Tuning a nanobody against a bacterial toxin

An aspartate sits on a strand of this bacterial toxin, a charged residue between a leucine and a valine. Around it lies the site for our binder, a nanobody of 124 residues. Every structure here comes from a model, and every effect on binding is predicted from those structures rather than measured.

The toxin sequence is: MKPFAWRPEKNAQLLAERRLCFEAVVVAIEAGDLLDVLEHPNPQRYPGQRILVVRLHGYIHLVPMIETEEHLFLKTIIPSRKANRVYNPSTPPGPES

The starting nanobody is: QVQLQESGGGLVQAGESLRLSCAASGGTDGIVAMGWFRQAPGKEREFVASIVEFLGVTYAMDFVKGRFTISRDNSKNTLYLQMNSLKPEDTAVYYCAAARGIFGYGRPERYDYWGQGTQVTVSS

Backbone model:
Amino acid sequence: MKPFAWRPEKNAQLLAERRLCFEAVVVAIEAGDLLDVLEHPNPQRYPGQRILVVRLHGYIHLVPMIETEEHLFLKTIIPSRKANRVYNPSTPPGPES
Amino acid sequence: QVQLQESGGGLVQAGESLRLSCAASGGTDGIVAMGWFRQAPGKEREFVASIVEFLGVTYAMDFVKGRFTISRDNSKNTLYLQMNSLKPEDTAVYYCAAARGIFGYGRPERYDYWGQGTQVTVSS
């Protein structure tokens, strides 16, 4: 597995403005709170990007990510009302999800 | 087009081990998960374990935790299932499968590609 990376300035902004950070995303993935991996909805503007669907602090967030040659680069963290309706009443992904 | 080829099945005694392999070939772009299912005669395909390809996160059913280990060799595009402490109840055809997402990973209909299966028979 390639290591995760992110822009330190973006991480600081997320922490200051929303009390979110990329370290929490990594912890959530390792704790089994990765619920899905999606193609980016705008592939023209964001080719080759994927969206991680993660549960953070009881709410579903979308985390755009690019796989580079050396890293799994996390771009931002976006709380999503639509995704929360689809994924959060569900238990973690499993045989009955 | 992704093609999956299982190997490593066979006949073993209860308590013994087997390692199943699944070689993936073709266009694997867009695959985010691979997994193992099994099907005993007259039963539905049953989820065993899966792995998220680029993250290495694994999921497994409780009945196999501690006995079965899923792993992947990215350099060879090969998925493994190490099966220890085998029981007669583990007798089934084991299928390798691949998917473009992980939500609903225990449901066979969520997997886009399937191998032909390999027989595992565990005698007492």
């Amino acid at each position: 597995m390639k290591p995760f990376a992110w822009r330190p300035e973006k991480n600081a902004q997320l922490l200051a403005e929303r009390r979110l950070c990329f370290e929490a995303v990594v912890v959530a993935i390792e704790a089994g709170d990765l619920l899905d991996v999606l193609e980016h909805p705008n592939p023209q503007r964001y080719p080759g990007q994927r969206i991680l669907v993660v549960r953070l602090h009881g709410y579903i967030h979308l985390v755009p990510m690019i796989e580079t040659e050396e890293h799994l680069f996390l771009k931002t963290i976006i709380p999503s009302r639509k995704a929360n309706r689809v994924y959060n009443p569900s238990t973690p992904p499993g045989p009955e999800s | 087009q992704v093609q999956l080829q299982e190997s490593g099945g066979g006949l073993v005694q209860a308590g013994e081990s087997l390692r199943l392999s699944c070689a993936a070939s073709g266009g694997t772009d867009g695959i985010v998960a691979m997994g193992w299912f099994r099907q005993a005669p007259g039963k539905e395909r049953e989820f065993v374990a899966s792995i998220v390809e680029f993250l290495g996160v694994t999921y497994a059913m409780d009945f196999v935790k501690g006995r079965f280990t899923i792993s992947r060799d990215n350099s060879k595009n090969t998925l493994y299932l190490q099966m220890n402490s085998l029981k007669p109840e583990d007798t089934a055809v084991y299928y390798c499968a691949a998917a473009r997402g992980i939500f609903g990973y225990g449901r066979p209909e969520r997997y886009d590609y399937w191998g032909q299966g390999t027989q595992v028979t565990v005698s007492s």

Numbering runs sequentially along each chain, with no antibody scheme. In the binder's CDR3 loop, Ile102 lies against toxin Leu34, Leu35 and Asp36, and the backbones of binder Ile102 and Phe103 hydrogen-bond to that aspartate. In CDR2, binder Phe54 and Leu55 meet a largely hydrophobic toxin patch that includes Phe4, Leu52, Met65 and Leu72. All mutations are in the binder, and each variant is built on the running best, initially this design.

Does a variant with glycine in place of Tyr59 and asparagine in place of Gly106 gain or lose affinity? It is predicted to lose affinity. Tyr59 in CDR2 hydrogen-bonds to the backbone of toxin Leu34, while Gly106 in CDR3 only grazes toxin Gly94 and Pro95. Removing the tyrosine hydroxyl may matter, but the variant cannot be placed reliably, and either mutation could be responsible.

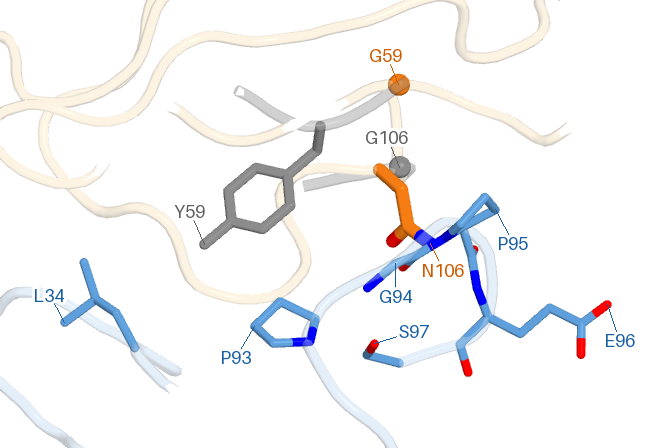
Gly59 and Asn106 are laid onto the earlier pose near toxin Leu34 and Pro93 to Ser97, with old side chains gray, new ones orange and toxin residues blue. The close-ups each come from a single predicted structure, whose polar contacts are dashed; some don't hold up in repeat predictions, and the text doesn't count them.

What do alanine in place of Val32 and tyrosine in place of Gly106 do to the interaction? They loosen it, according to the prediction. Val32 in CDR1 rests on toxin Val37, and Gly106 skirts the toxin loop at Gly94 and Pro95. The new contacts are uncertain, though a bulky ring may be hard to fit where glycine sits.

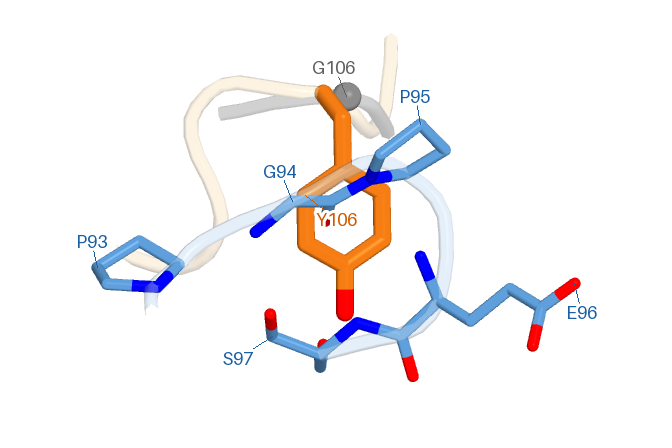
Tyrosine in place of Gly106 is overlaid on the earlier pose beside toxin Pro93 to Ser97.

Is the interaction likely to be reinforced by valine in place of Ile31 and aspartate in place of Gly101? No, it is predicted to be undermined. Ile31 brushes toxin Arg50, and Gly101 brushes toxin Asp36 and Val37. An added negative charge could repel Asp36, but without a dependable structure that remains a guess.

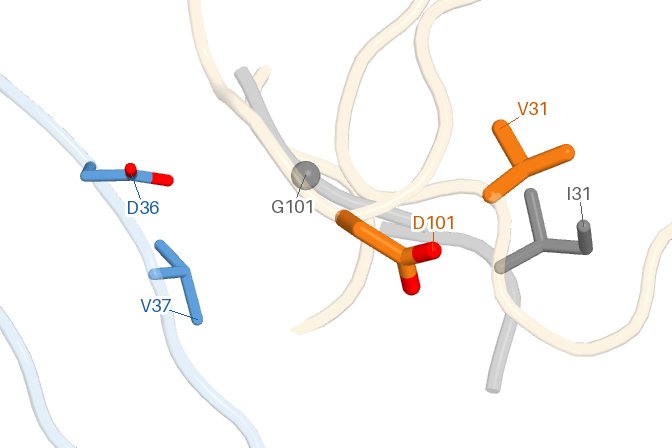
The mutations to Val31 and Asp101 are shown with toxin Asp36 and Val37.

Do phenylalanine in place of Tyr105 and leucine in place of Arg107 make a weaker binder or a stronger one? A weaker one is predicted. In CDR3, Tyr105 leans on toxin Pro93 and Gly94, and Arg107 hydrogen-bonds to the backbone of toxin Glu96. Both mutations remove polar groups, but no clear binding arrangement emerges to show which loss matters.

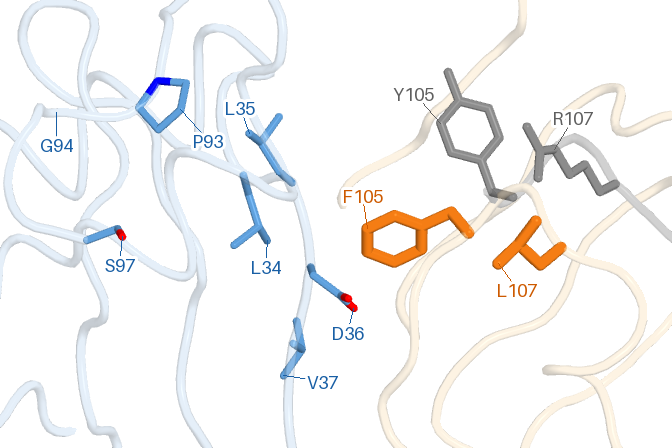
The new Phe105 and Leu107 appear with toxin Leu34 to Val37, Pro93, Gly94 and Ser97.

With serine in place of Val32 and isoleucine in place of Phe103, is affinity gained or lost? Computed affinity is lost. Val32 offers a nonpolar surface to toxin Val37, and Phe103 lies against toxin Asp36, Tyr87 and Ser90. A polar serine and a branched isoleucine may suit those surfaces less well, although where they end up is unresolved.

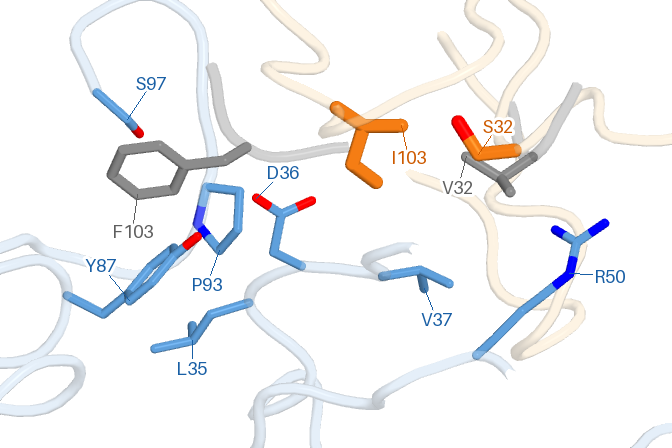
The new Ser32 and Ile103 are laid onto the earlier pose near toxin Asp36, Val37, Arg50 and Tyr87.

How does the interaction respond to tyrosine in place of Phe54 and threonine in place of Tyr105? It is expected to loosen. Phe54 nestles among toxin Val37, Arg50, Leu52, Met65 and Leu72, where a hydroxyl could be costly to bury. Threonine also offers the toxin's Pro93 and Gly94 less surface than a ring does. The modelled complex is too uncertain to separate these ideas.

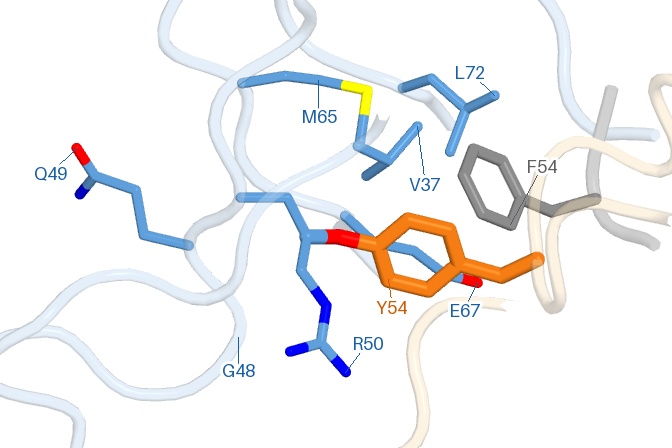
Tyrosine in place of Phe54 is shown with toxin Val37, Arg50, Met65, Glu67 and Leu72.

Are serine in place of Val32 and glutamate in place of Gly106 likely to reinforce binding? No, the prediction is that they undermine it. Serine again replaces a nonpolar partner of toxin Val37, and glutamate brings bulk and charge to a position near toxin Gly94 and Pro95. Either could hurt, and the variant finds no convincing placement.

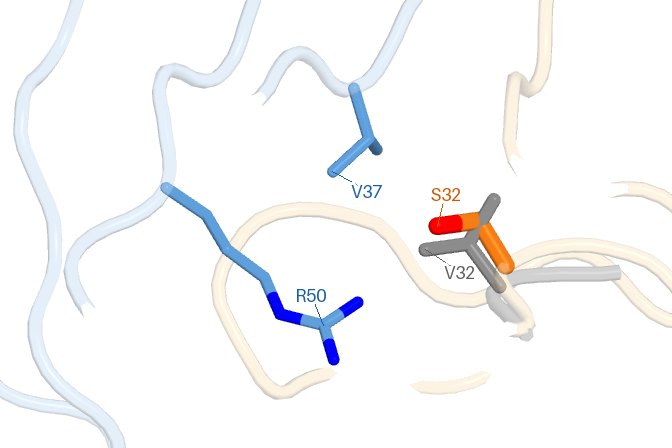
Serine in place of Val32 is superimposed on the earlier pose with toxin Val37 and Arg50.

Would tyrosine in place of Gly30 and serine in place of Val57 weaken or strengthen the binder? They are predicted to weaken it. Gly30 in CDR1 hardly reaches toxin Arg50, and Val57 in CDR2 hardly reaches toxin Ile29. Such faint contacts do not explain the result, and the new ones cannot be established.

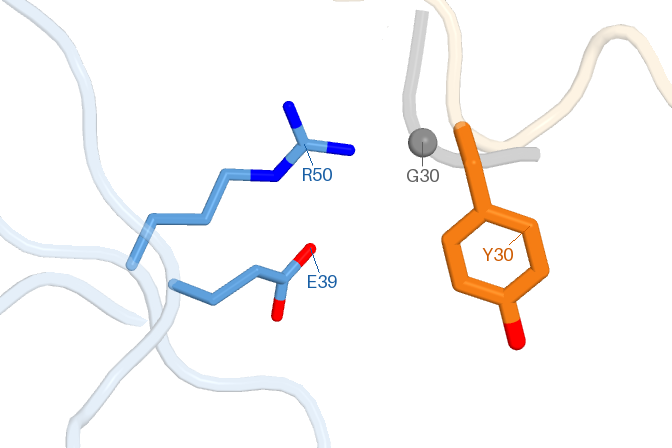
Tyrosine in place of Gly30 is laid onto the earlier pose near toxin Glu39 and Arg50.

Does affinity rise or fall with methionine in place of Tyr105 and tryptophan in place of Arg107? Predicted affinity falls. The mutations replace the ring beside toxin Pro93 and Gly94 and the residue bonded to the backbone of toxin Glu96. No trustworthy structure results, so we can only suspect that this large, greasy pair fits the loop poorly.

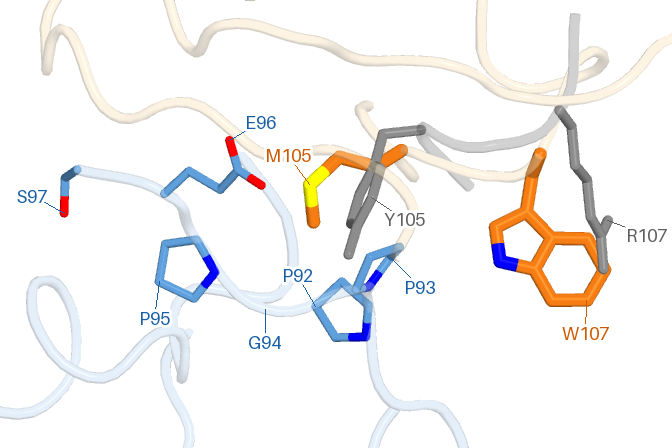
The new Met105 and Trp107 appear with toxin Pro92 to Ser97.

What happens to the interaction with alanine in place of Val32 and leucine in place of Ala33? It tightens greatly in the prediction, and this variant becomes the running best, with both mutations carried forward. Ala32 still rests on toxin Val37, while Leu33, like the alanine before it, has no lasting contact with the toxin.

The differences appear elsewhere. Binder Arg100 gains a salt bridge to toxin Glu39, and binder Ile102 now reaches toxin Val37, while binder Phe54 gives up its packing against toxin Val37 and Met65. Shifting bulk within CDR1 may let the neighbouring loops settle differently. Alanine at 32 also appears in an earlier, unfavorable pair, and neither mutation is tested alone, so the credit belongs to the combination.

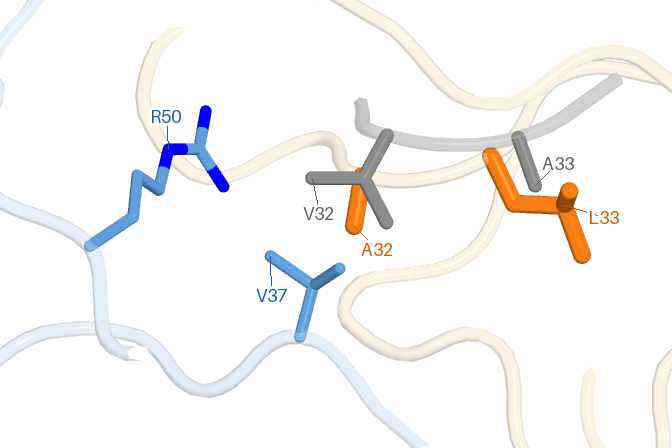
The mutations to Ala32 and Leu33 are shown with toxin Val37 and Arg50.

Is binding likely to be reinforced by valine in place of Leu55 and arginine in place of Gly101? No, it is predicted to be severely undermined. Arg101 looks attractive, with a salt bridge to toxin Asp36, a hydrogen bond to toxin Tyr87 and packing against toxin Leu38. Yet the shorter Val55 trades toxin Phe4 for Leu34, and binder Ile102 loses toxin Val37. The new polar bonds apparently do not repay the disturbed hydrophobic fit.

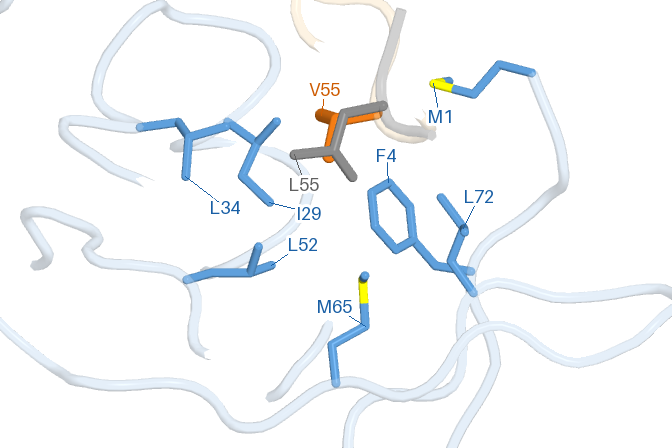
Valine in place of Leu55 is shown with toxin Phe4, Ile29, Leu34, Leu52 and Met65.

Is the binder weaker or stronger with arginine in place of Gly30 and valine in place of Leu55? It is computed to be much weaker. Arg30 keeps a backbone hydrogen bond to toxin Arg50 and forms a salt bridge with toxin Glu39, but binder Arg100 loses its own bridge to that residue. Val55 merely skims toxin Phe4 and its surroundings. Both valine variants fare badly, suggesting that leucine's reach matters, though neither isolates it.

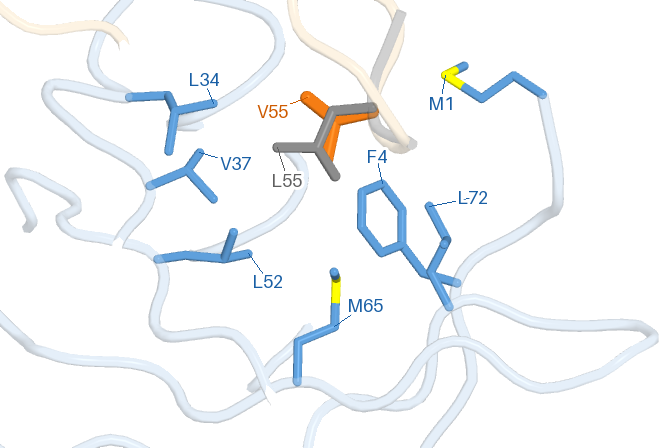
Valine in place of Leu55 appears with toxin Met1, Phe4, Leu34 and Leu72.

Does a variant with leucine in place of Ile102 and phenylalanine in place of Tyr105 gain or lose affinity? It loses a great deal of predicted affinity. Ile102 spans toxin Leu34 to Val37, and Tyr105 now lies on toxin Gly94 and Pro95. Moving a branch and deleting a hydroxyl seem mild, yet the variant has no reliable placement, which hints that at least one position needs a precise fit.

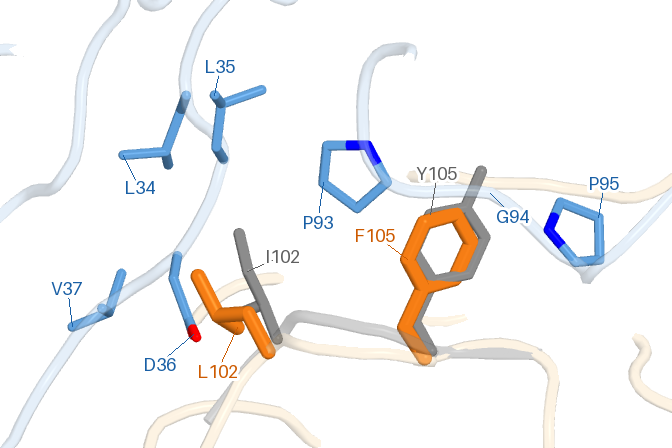
The new Leu102 and Phe105 are overlaid on the earlier pose with toxin Leu34 to Val37 and Pro93 to Pro95.

What do phenylalanine in place of Ile102 and asparagine in place of Gly104 do to the interaction? They are expected to loosen it sharply. A ring at 102 might crowd the toxin strand and disturb the backbone bond to Asp36. Gly104 only grazes toxin Pro93, but may give CDR3 useful flexibility. With the new geometry unsettled, both explanations are tentative.

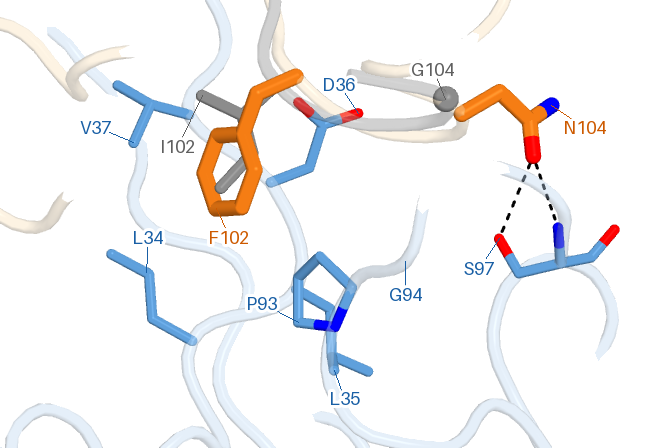
The new Phe102 and Asn104 are shown with toxin Leu34 to Val37, Pro93 and Gly94.

Are isoleucine in place of Ala32 and arginine in place of Phe103 likely to reinforce the interaction? No, they undermine it in the model. Ile32 touches toxin Arg50 as well as Val37, and Arg103 stays against toxin Asp36 and Tyr87 but lacks the backbone bond to Asp36. Binder Gly106 gains a backbone bond to toxin Pro95. Other losses may outweigh that, as binder Arg100, Ile102 and Met61 let go of toxin Glu39, Val37 and Pro95, respectively.

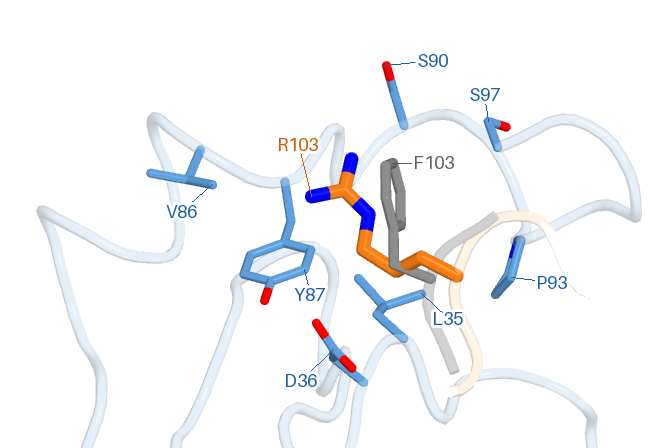
Arginine in place of Phe103 appears with toxin Asp36, Tyr87, Ser90 and Pro93.

Would leucine in place of Gly56 and glutamine in place of Tyr105 give a weaker binder or a stronger one? A far weaker one is predicted. Gly56 has no persistent toxin contact, though a side chain there could distort CDR2. Glutamine removes the ring that covers toxin Gly94 and Pro95. The complex is too poorly defined to assign blame.

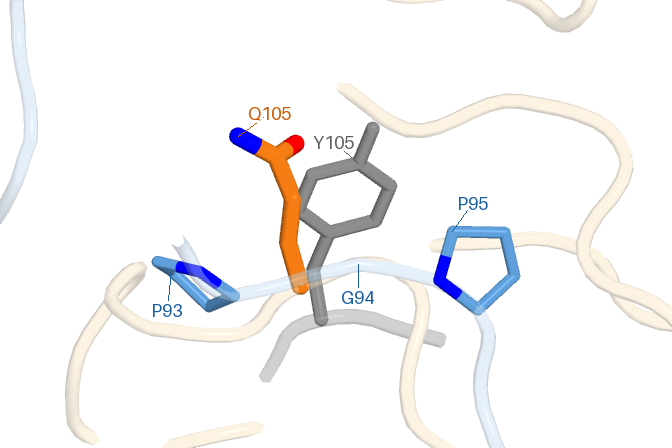
Glutamine in place of Tyr105 is shown with toxin Pro93, Gly94 and Pro95.

With isoleucine in place of Val57 and leucine in place of Arg107, is affinity gained or lost? Neither; predicted affinity is roughly conserved, and the running best stays as it is. Ile57 remains at the fringe, near toxin Ile29 and Leu34. Leu107 only brushes toxin Pro95 and Glu96, where arginine rests against Glu96, and binder Phe103 picks up toxin Ser90. A positive charge at 107 seems dispensable in this setting.

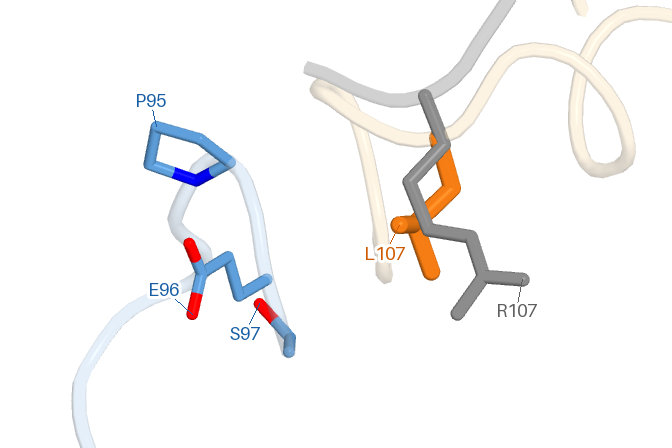
Leucine in place of Arg107 appears with toxin Pro95, Glu96 and Ser97.

How does the interaction respond to tyrosine in place of Phe103 and arginine in place of Gly106? The modelled interaction loosens greatly. Tyr103 loses the backbone bond to toxin Asp36 and scarcely meets toxin Leu35 and Tyr87, while Arg106 finds no steady partner. Binder Tyr105 comes off toxin Gly94 and Pro95, and binder Met61 also leaves Pro95. The added bulk may be pushing CDR3 and the toxin loop apart.

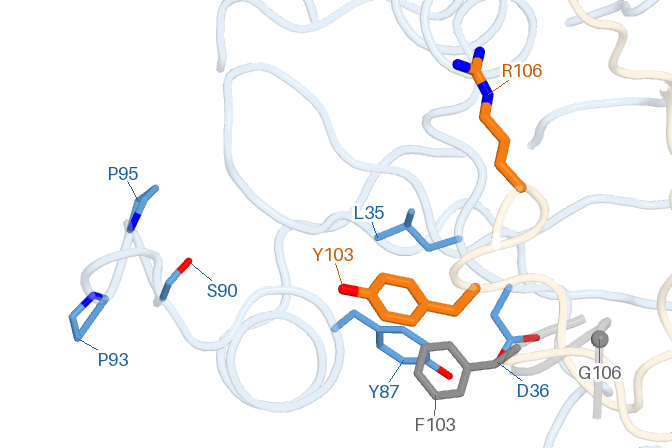
The new Tyr103 and Arg106 are shown with toxin Leu35, Asp36, Tyr87 and Pro95.

Is the interaction likely to be reinforced by methionine in place of Phe103 and leucine in place of Arg107? Yes, it is predicted to be reinforced, and both mutations join the running best. Met103 keeps toxin Tyr87 but gives up toxin Asp36 and Pro93, and Leu107 rests on toxin Glu96 as arginine does. Binder Met61 loses toxin Pro95, but the backbones of binder Tyr105 and Gly106 now hydrogen-bond to that proline's backbone.

A flexible methionine may let CDR3 sit more snugly against the toxin loop. Leucine at 107 brings no predicted gain in its other pairings, which points toward methionine without isolating its effect.

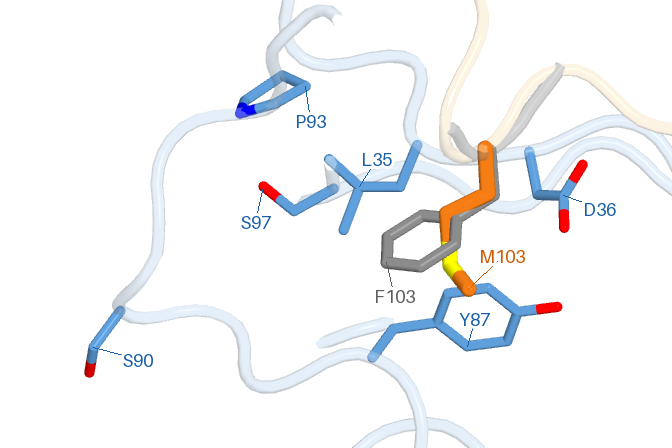
Methionine in place of Phe103 appears with toxin Asp36, Tyr87, Ser90 and Pro93.

This variant is the overall best, carrying Ala32, Leu33, Met103 and Leu107. Its interface is modelled with confidence, and it is predicted to bind far better than the starting nanobody.

Its sequence is: QVQLQESGGGLVQAGESLRLSCAASGGTDGIALMGWFRQAPGKEREFVASIVEFLGVTYAMDFVKGRFTISRDNSKNTLYLQMNSLKPEDTAVYYCAAARGIMGYGLPERYDYWGQGTQVTVSS

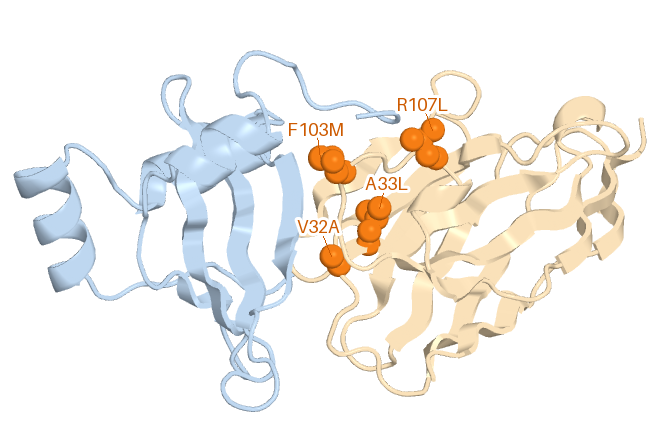
The whole final complex shows the toxin in pale blue and the binder in pale orange, with side chains that differ from the start as orange spheres.

What, then, does this toxin want from a binder? The predictions favor isoleucine at binder position 102, lying along toxin Leu34 to Val37 with its backbone bonded to Asp36, and arginine at 100 to pair with toxin Glu39. They favor large hydrophobic side chains in CDR2, where the final Phe54 meets toxin Arg50, Met65, Glu67 and Leu72, and Leu55 meets toxin Phe4, Leu52 and Met65. In CDR1, they favor a small alanine at 32 against toxin Val37 together with leucine at 33, while the backbone of Ile31 holds toxin Arg50. Further along CDR3, the preferred arrangement has a flexible, nonpolar methionine at 103 against toxin Tyr87, then tyrosine at 105 and glycine at 106 bonded to the backbone of toxin Pro95. Position 107 can do without a charge.

The predictions disfavor variants that shorten binder Leu55, reshape Ile102, replace Tyr105 or put side chains on the loop glycines at 30, 56, 101, 104 and 106. Each of those warnings comes from paired mutations, so none is certain for a single position. They also argue for caution with a new salt bridge when it comes at the expense of existing packing or a charge pair already in place.